# Substitutions in a nanobody directed at thermonuclease

This site on thermonuclease asks a binder to cover nonpolar surface while accommodating the charges around it. On one helix, methionine and leucine lie beside acidic side chains, which are costly to remove from water, and the adjoining strands and loops mix aromatic, polar and charged groups. The binder is a nanobody (VHH) of 123 residues. All structures and outcomes here are model predictions, so experiments might show otherwise.

Target sequence: MGDISKDNLYIFRAKCERVVDGDTIDVIIDFGFDVSAKRRVRILDVDTPERGQDNFKEATEFVKERVEGKELLLQTYKSDVFGRYLARIWYNNEDTGKVCLNDELLMSDLLKPNSKWNNMNNI

Starting binder: EVQLVESGGGLVQPGGSLRLSCAASGFKDRVLNMSWVRQAPGKGLEWVATISLLTGITDYVDSVKGRFTISRDNAKKSLYLQMNSLRAEDTAVYYCAALSLSGTRGYRLRYYRGQGTLVTVSS

Folding the sequences together gives this model.
């Protein structure tokens, strides 16, 4: 979130209840007013291995280590064809502030080989 | 080896400006983001600002929003913090920090922090 606006209505506090796999998590979203909802969200712009494919367990553990059971910020988007909401996900790192999980995954070698992010330039 | 070298600190009056620089070198792994953190006399470390090297998205601690701007120059491999409208409470040692992601299958975050540059805001 490089641009903060009070008109940005789709950013929510949430808690990760369970990591399903490397690009899918179950969350409890806090809407304020003592209203919450359980939702399955897909991590926007990443495509991690499916069950039975190479690196499936590694991608799942990558995500678990970072977010399972933790407080998150979610920026949500329209649902996909399977009824999952797409999200950009931030968790808190004590030393650097919020870390974007989507960006971390995009910079890993755990995505499927055809990811458009496999050759990102770096410092 | 990895080096982060800060410069640009000094003594400035309240309301003044300073620009901090950080020269980064020696990274072998992809760098997720770079940050400024600060430590006021007798206090713990406080996160100030972060910029994503993947997306360019920035974020700031509330106390500096509208006054500080984090930026980088990818060609020069430099990180900057433009500090305007400085206040006495901004007095601190400012550290450049980077968060990298190891390229091995264990994918662990590696945190790097420079030696710091002192900013003193005093009448």
């Amino acid at each position: 979130m490089g641009d903060i606006s009070k008109d940005n209505l789709y950013i929510f506090r949430a808690k990760c209840e369970r990591v399903v796999d490397g690009d899918t998590i179950d969350v409890i979203i806090d809407f304020g007013f003592d209203v919450s909802a359980k939702r399955r969200v897909r991590i926007l712009d990443v495509d991690t291995p499916e069950r039975g494919q190479d690196n499936f367990k590694e991608a799942t553990e990558f995500v678990k280590e970072r977010v399972e059971g933790k407080e998150l910020l979610l920026q949500t988007y329209k649902s996909d064809v399977f009824g999952r909401y797409l999200a950009r996900i931030w968790y808190n790192n004590e030393d650097t502030g919020k870390v974007c999980l989507n960006d971390e995954l995009l910079m890993s070698d755990l995505l499927k080989p055809n990811s458009k992010w496999n050759n990102m330039n770096n410092i | 080896e990895v080096q982060l070298v800060e410069s640009g600190g000094g003594l400035v009056q309240p309301g003044g400006s300073l620009r901090l620089s950080c020269a980064a070198s020696g990274f072998k792994d992809r760098v997720l983001n770079m940050s400024w953190v600060r430590q006021a006399p007798g206090k713990g470390l406080e996160w100030v600002a972060t910029i994503s090297l993947l997306t360019g998205i920035t974020d700031y601690v509330d106390s500096v929003k509208g006054r500080f701007t984090i930026s980088r120059d990818n060609a020069k491999k430099s990180l900057y913090l433009q500090m305007n409208s400085l206040r006495a409470e901004d007095t601190a040692v400012y550290y450049c920090a980077a968060l990298s992601l190891s390229g091995t299958r264990g994918y662990r975050l590696r945190y790097y922090r420079g030696q710091g540059t002192l900013v003193t805001v005093s009448s």

Residues are numbered sequentially along each chain, without an antibody numbering scheme. Each design is compared with the template, the best binder up to that point.

## Gly103Arg

Binder Gly103, in CDR3, has no lasting contact with the target. Under Gly103Arg, the predicted affinity rises sharply. The arginine forms a salt bridge with target Asp109, probably supplying reach and charge that glycine lacks. This design becomes the template.

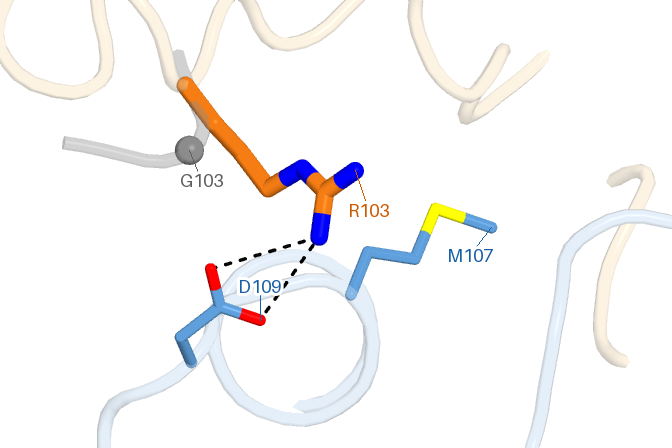
Gly103Arg, with the old residue in gray, the new in orange, and target Met107 and Asp109 in blue. In every panel, a dashed line is a polar contact in that particular model; a bond that most other predictions lack is treated as absent in the text.

## Leu109Asn

Binder Leu109, also in CDR3, rests against target Val99 and Glu104. Once Leu109Asn is made, the binder is expected to grip more loosely than the template. Asparagine hydrogen-bonds to target Arg66 and Glu104 but gives up the packing, which these bonds apparently do not repay. Leucine stays.

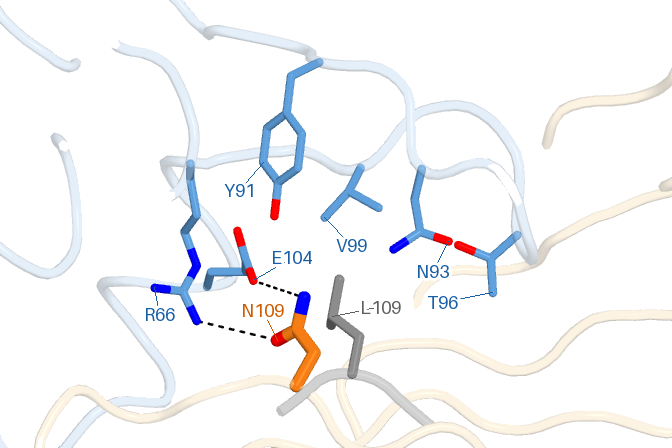
Leu109Asn beside target Arg66, Val99 and Glu104.

## Leu109His

Histidine now replaces the same leucine next to target Val99 and Glu104. The computed verdict on Leu109His is neutral, and the template is unchanged. The ring hydrogen-bonds to target Tyr91, Asn93 and Glu104 and lies against Tyr91 and Glu104. Losses elsewhere, including the bond from binder Ser52 to target Asp103, may offset these gains.

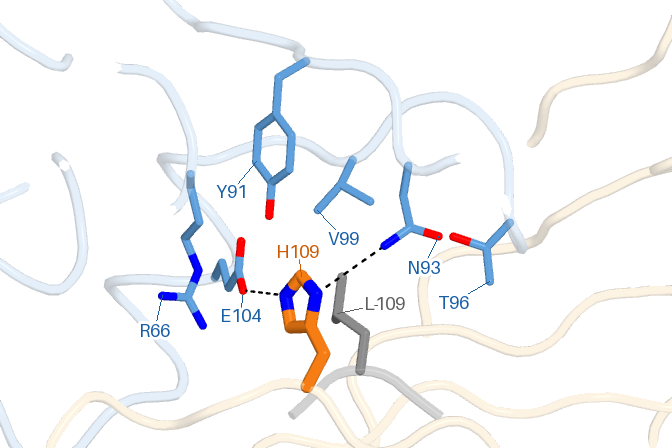
Leu109His among target Tyr91, Asn93, Val99 and Glu104.

## Ser52Lys

In CDR2, binder Ser52 hydrogen-bonds to Asp103 on the target helix. The binder bearing Ser52Lys is predicted to bind far worse than the template and is set aside. No reliable bound structure emerges. Although lysine could pair with the aspartate, nearby target Arg88 may repel it.

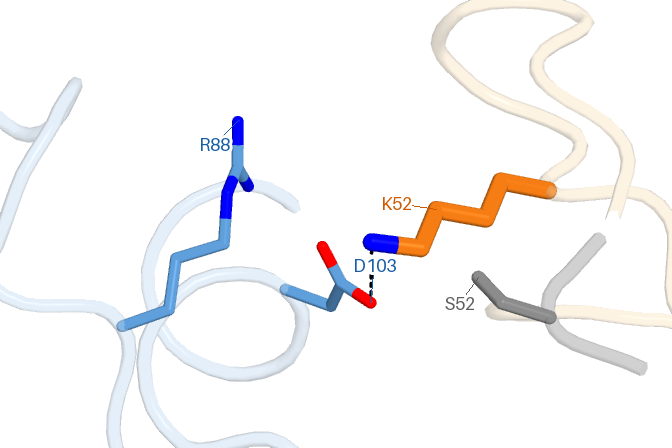
Ser52Lys with target Arg88 and Asp103.

## Val31His

Binder Val31, in CDR1, hydrogen-bonds through its backbone to target Asn122. Val31His greatly weakens predicted binding, so valine is kept. The binder's placement becomes uncertain. Since histidine offers the same backbone groups, the difficulty may be its larger, more polar side chain.

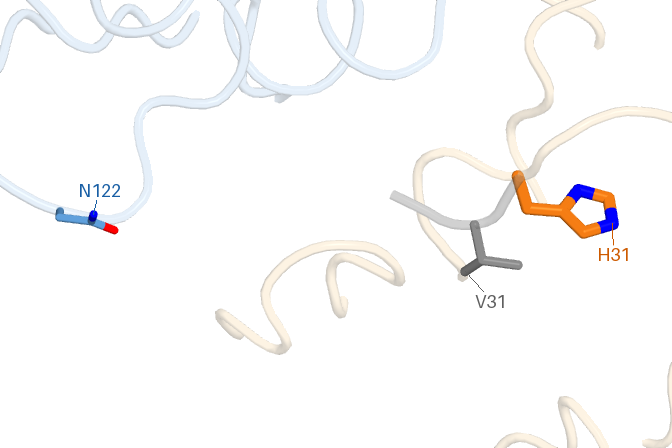
Val31His with target Asn122.

## Tyr107Asp

Binder Tyr107, in CDR3, lies against target Phe62, Ser108 and Leu110. Its backbone hydrogen-bonds to target Arg66, and it also bonds to the backbone of target Asp109. Put simply, Tyr107Asp makes the modelled binder hold far less tightly, and no dependable complex is obtained. Aspartate probably forfeits the aromatic packing while adding negative charge near an acidic loop residue. Tyrosine is retained.

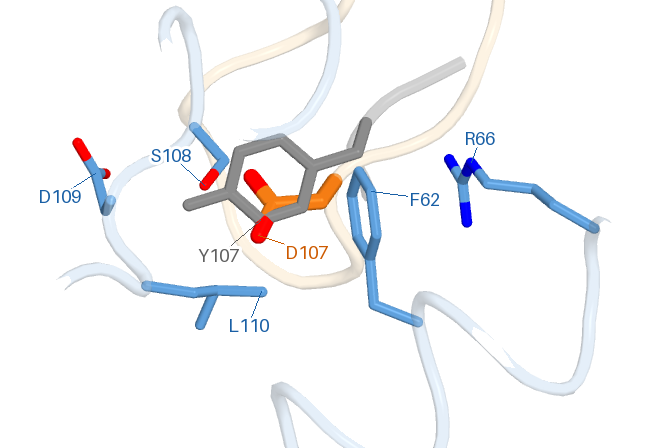
Tyr107Asp with target Phe62, Arg66, Ser108, Asp109 and Leu110.

## Leu53Phe

Binder Leu53, in CDR2, only grazes target Asn122 and Ile123. Under Leu53Phe, the predicted affinity hardly moves. Phenylalanine finds no persistent partner, suggesting that added bulk has little to engage here. The template keeps leucine.

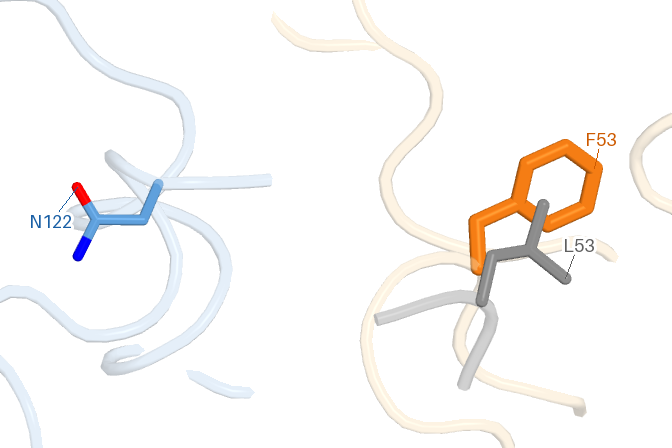
Leu53Phe with target Asn122.

## Ser52Glu

Glutamate replaces binder Ser52, the hydrogen-bond partner of target Asp103. Once Ser52Glu is made, the binder is expected to grip more tightly, and the substitution is carried forward. Glutamate sits close to the like charge of Asp103, which does not explain the gain. New contacts elsewhere may contribute: binder Arg30 bonds to the backbone of target Met120, while binder Ile57 and Leu109 meet target Trp90 and Asn93, respectively.

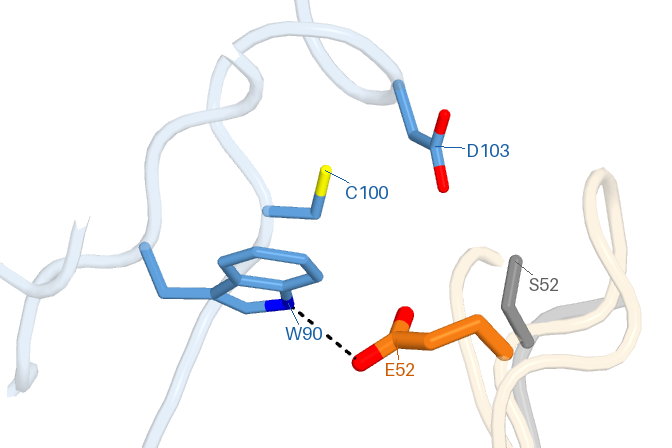
Ser52Glu near target Trp90, Cys100 and Asp103.

## Glu52His

Histidine replaces binder Glu52, the acid next to target Asp103. The computed effect of Glu52His is negligible, and glutamate remains. Histidine leans against target Trp90, so a negative charge seems unnecessary here. Both residues may fit where the longer, positively charged lysine does not.

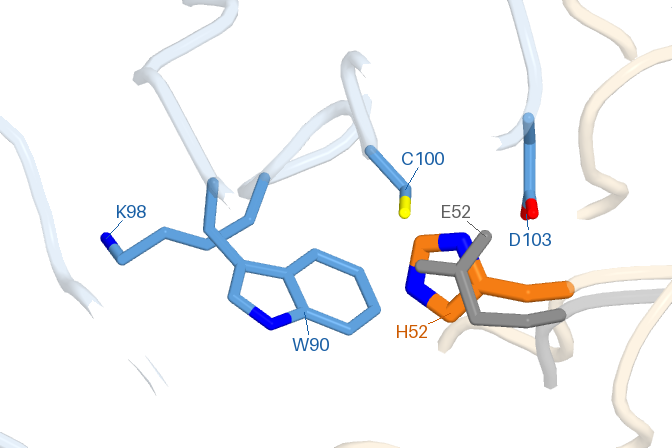
Glu52His near target Trp90, Lys98 and Asp103.

## Arg103Lys

In the current template, binder Arg103 makes only slight contact with target Met107 and Asp109. The binder bearing Arg103Lys is predicted to bind about as well as the template. Lysine touches target Asp109 and forms a salt bridge with it, suggesting that either long cation can serve. Arginine is kept.

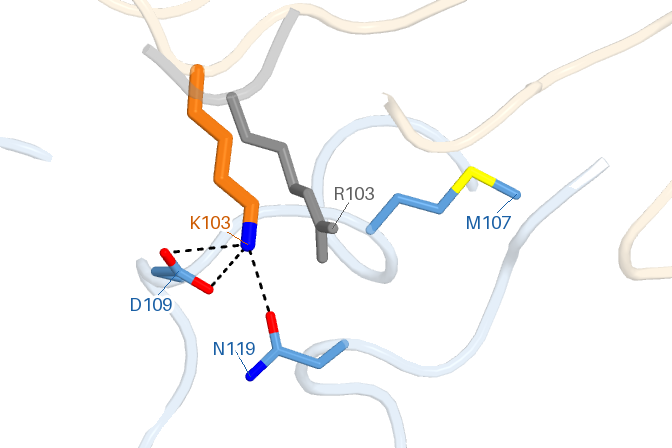
Arg103Lys with target Met107, Asp109 and Asn119.

## Leu32Phe

Binder Leu32, in CDR1, nestles against Asp103, Glu104 and Met107 of the target helix. Leu32Phe severely weakens modelled binding and is not adopted. With no trustworthy bound arrangement, the cause is conjectural, but the rigid ring may be too large for this space.

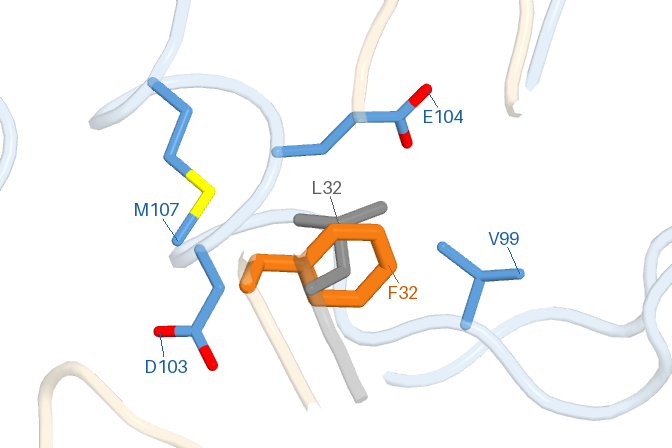
Leu32Phe with target Val99, Asp103, Glu104 and Met107.

## Leu99Arg

Binder Leu99, in CDR3, contacts target strand residues Thr96 and Val99. In short, Leu99Arg is predicted to make binding much weaker, and leucine stays. Arginine touches and hydrogen-bonds to target Asn93 and Thr96, but the Val99 contact disappears, as does that between binder Leu54 and target Met107. Confining a charge here probably costs more than the bonds return.

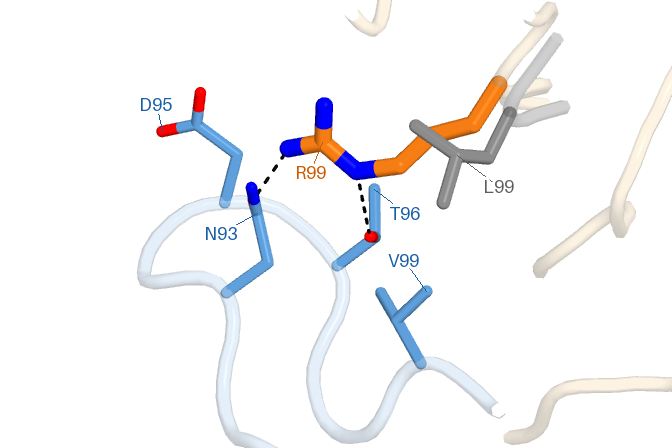
Leu99Arg among target Asn93, Asp95, Thr96 and Val99.

## Leu101Ile

Binder Leu101, in CDR3, sits against target Glu104 and Met107. Under Leu101Ile, the computed affinity is essentially unchanged, and the template stands. Isoleucine keeps both contacts and adds target Phe62, so an aliphatic side chain of equal size appears sufficient.

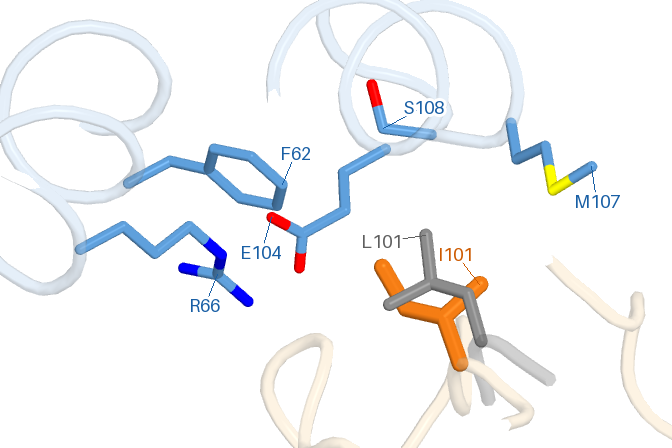
Leu101Ile beside target Phe62, Glu104 and Met107.

## Leu32His

Histidine replaces binder Leu32 against target Asp103, Glu104 and Met107. Once Leu32His is made, the binder is expected to grip far more loosely, and leucine is retained. The complex cannot be modelled with confidence. Since polar and nonpolar rings both fare badly, leucine's shape may matter as well as its hydrophobicity.

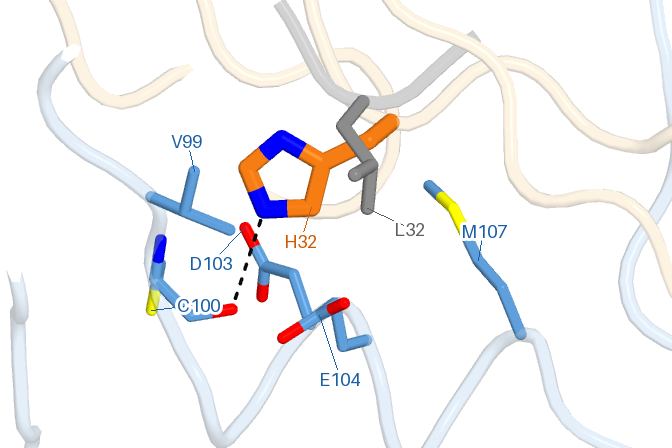
Leu32His with target Asp103, Glu104 and Met107.

## Leu109His on the Gly103Arg/Ser52Glu template

Binder Leu109 now touches target Asn93, Val99 and Glu104. Here the computed verdict on Leu109His is favorable, and the design becomes the template. Histidine hydrogen-bonds to target Tyr91 and Glu104 while resting against Tyr91 and Val99. Keeping the Val99 contact, which asparagine and the earlier histidine lose, may explain the difference. The two histidine designs differ only at binder position 52, suggesting that these positions are coupled.

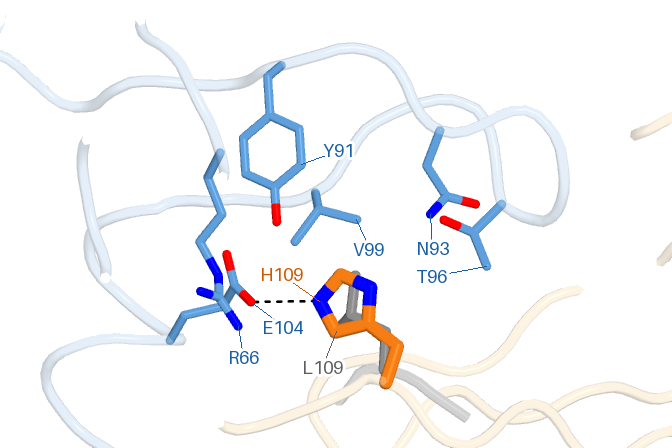
Leu109His among target Tyr91, Asn93, Val99 and Glu104.

## Leu101Pro

Binder Leu101 still contacts target Glu104 and Met107. The binder bearing Leu101Pro is predicted to bind worse than the template and is not kept. Proline reaches only Met107, and binder Tyr107 loses its packing against target Phe62 and Ser108. Unlike isoleucine, proline may distort CDR3 as well as covering less surface.

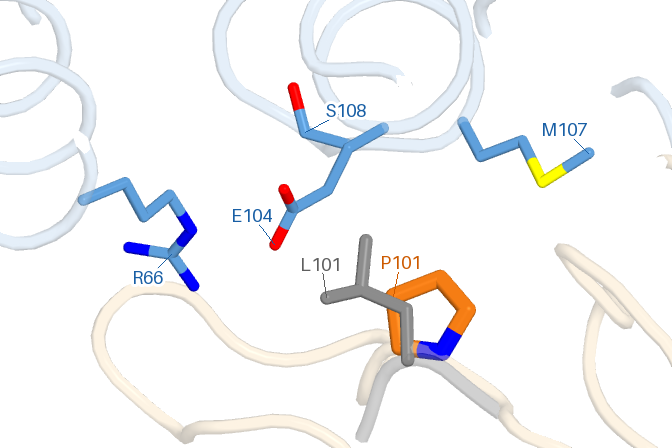
Leu101Pro beside target Glu104, Met107 and Ser108.

## Gly103Arg/Ser52Glu/Leu109His

The best design overall carries Gly103Arg/Ser52Glu/Leu109His and is predicted to bind far better than the starting binder.

Its sequence: EVQLVESGGGLVQPGGSLRLSCAASGFKDRVLNMSWVRQAPGKGLEWVATIELLTGITDYVDSVKGRFTISRDNAKKSLYLQMNSLRAEDTAVYYCAALSLSRTRGYRHRYYRGQGTLVTVSS

In its confidently modelled interface, binder Glu52 forms a salt bridge with target Arg88 and a hydrogen bond with target Trp90, which may compensate for the nearby like charge of target Asp103.

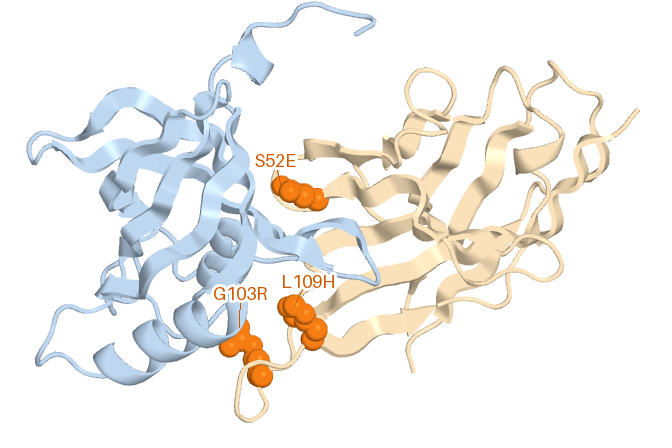
The whole complex, with the target in pale blue, the binder in pale orange and the substituted side chains as orange spheres.

The predictions favor nonpolar packing supported by well-placed polar groups. On the binder, this means leucine at 32 and leucine or isoleucine at 101 against the target helix, leucine at 99 against the strands, and tyrosine at 107 against target Phe62 and Leu110. Binder Arg30 and Leu54 also contact the helix, though neither is varied. Position 103 favors arginine or lysine facing target Asp109, position 52 glutamate or histidine, and position 109 histidine when Glu52 is present. The predictions disfavor aromatic rings at binder position 32, histidine at 31, lysine at 52, arginine at 99, proline at 101, aspartate at 107 and asparagine at 109. Added hydrogen bonds appear to help most when the existing packing survives.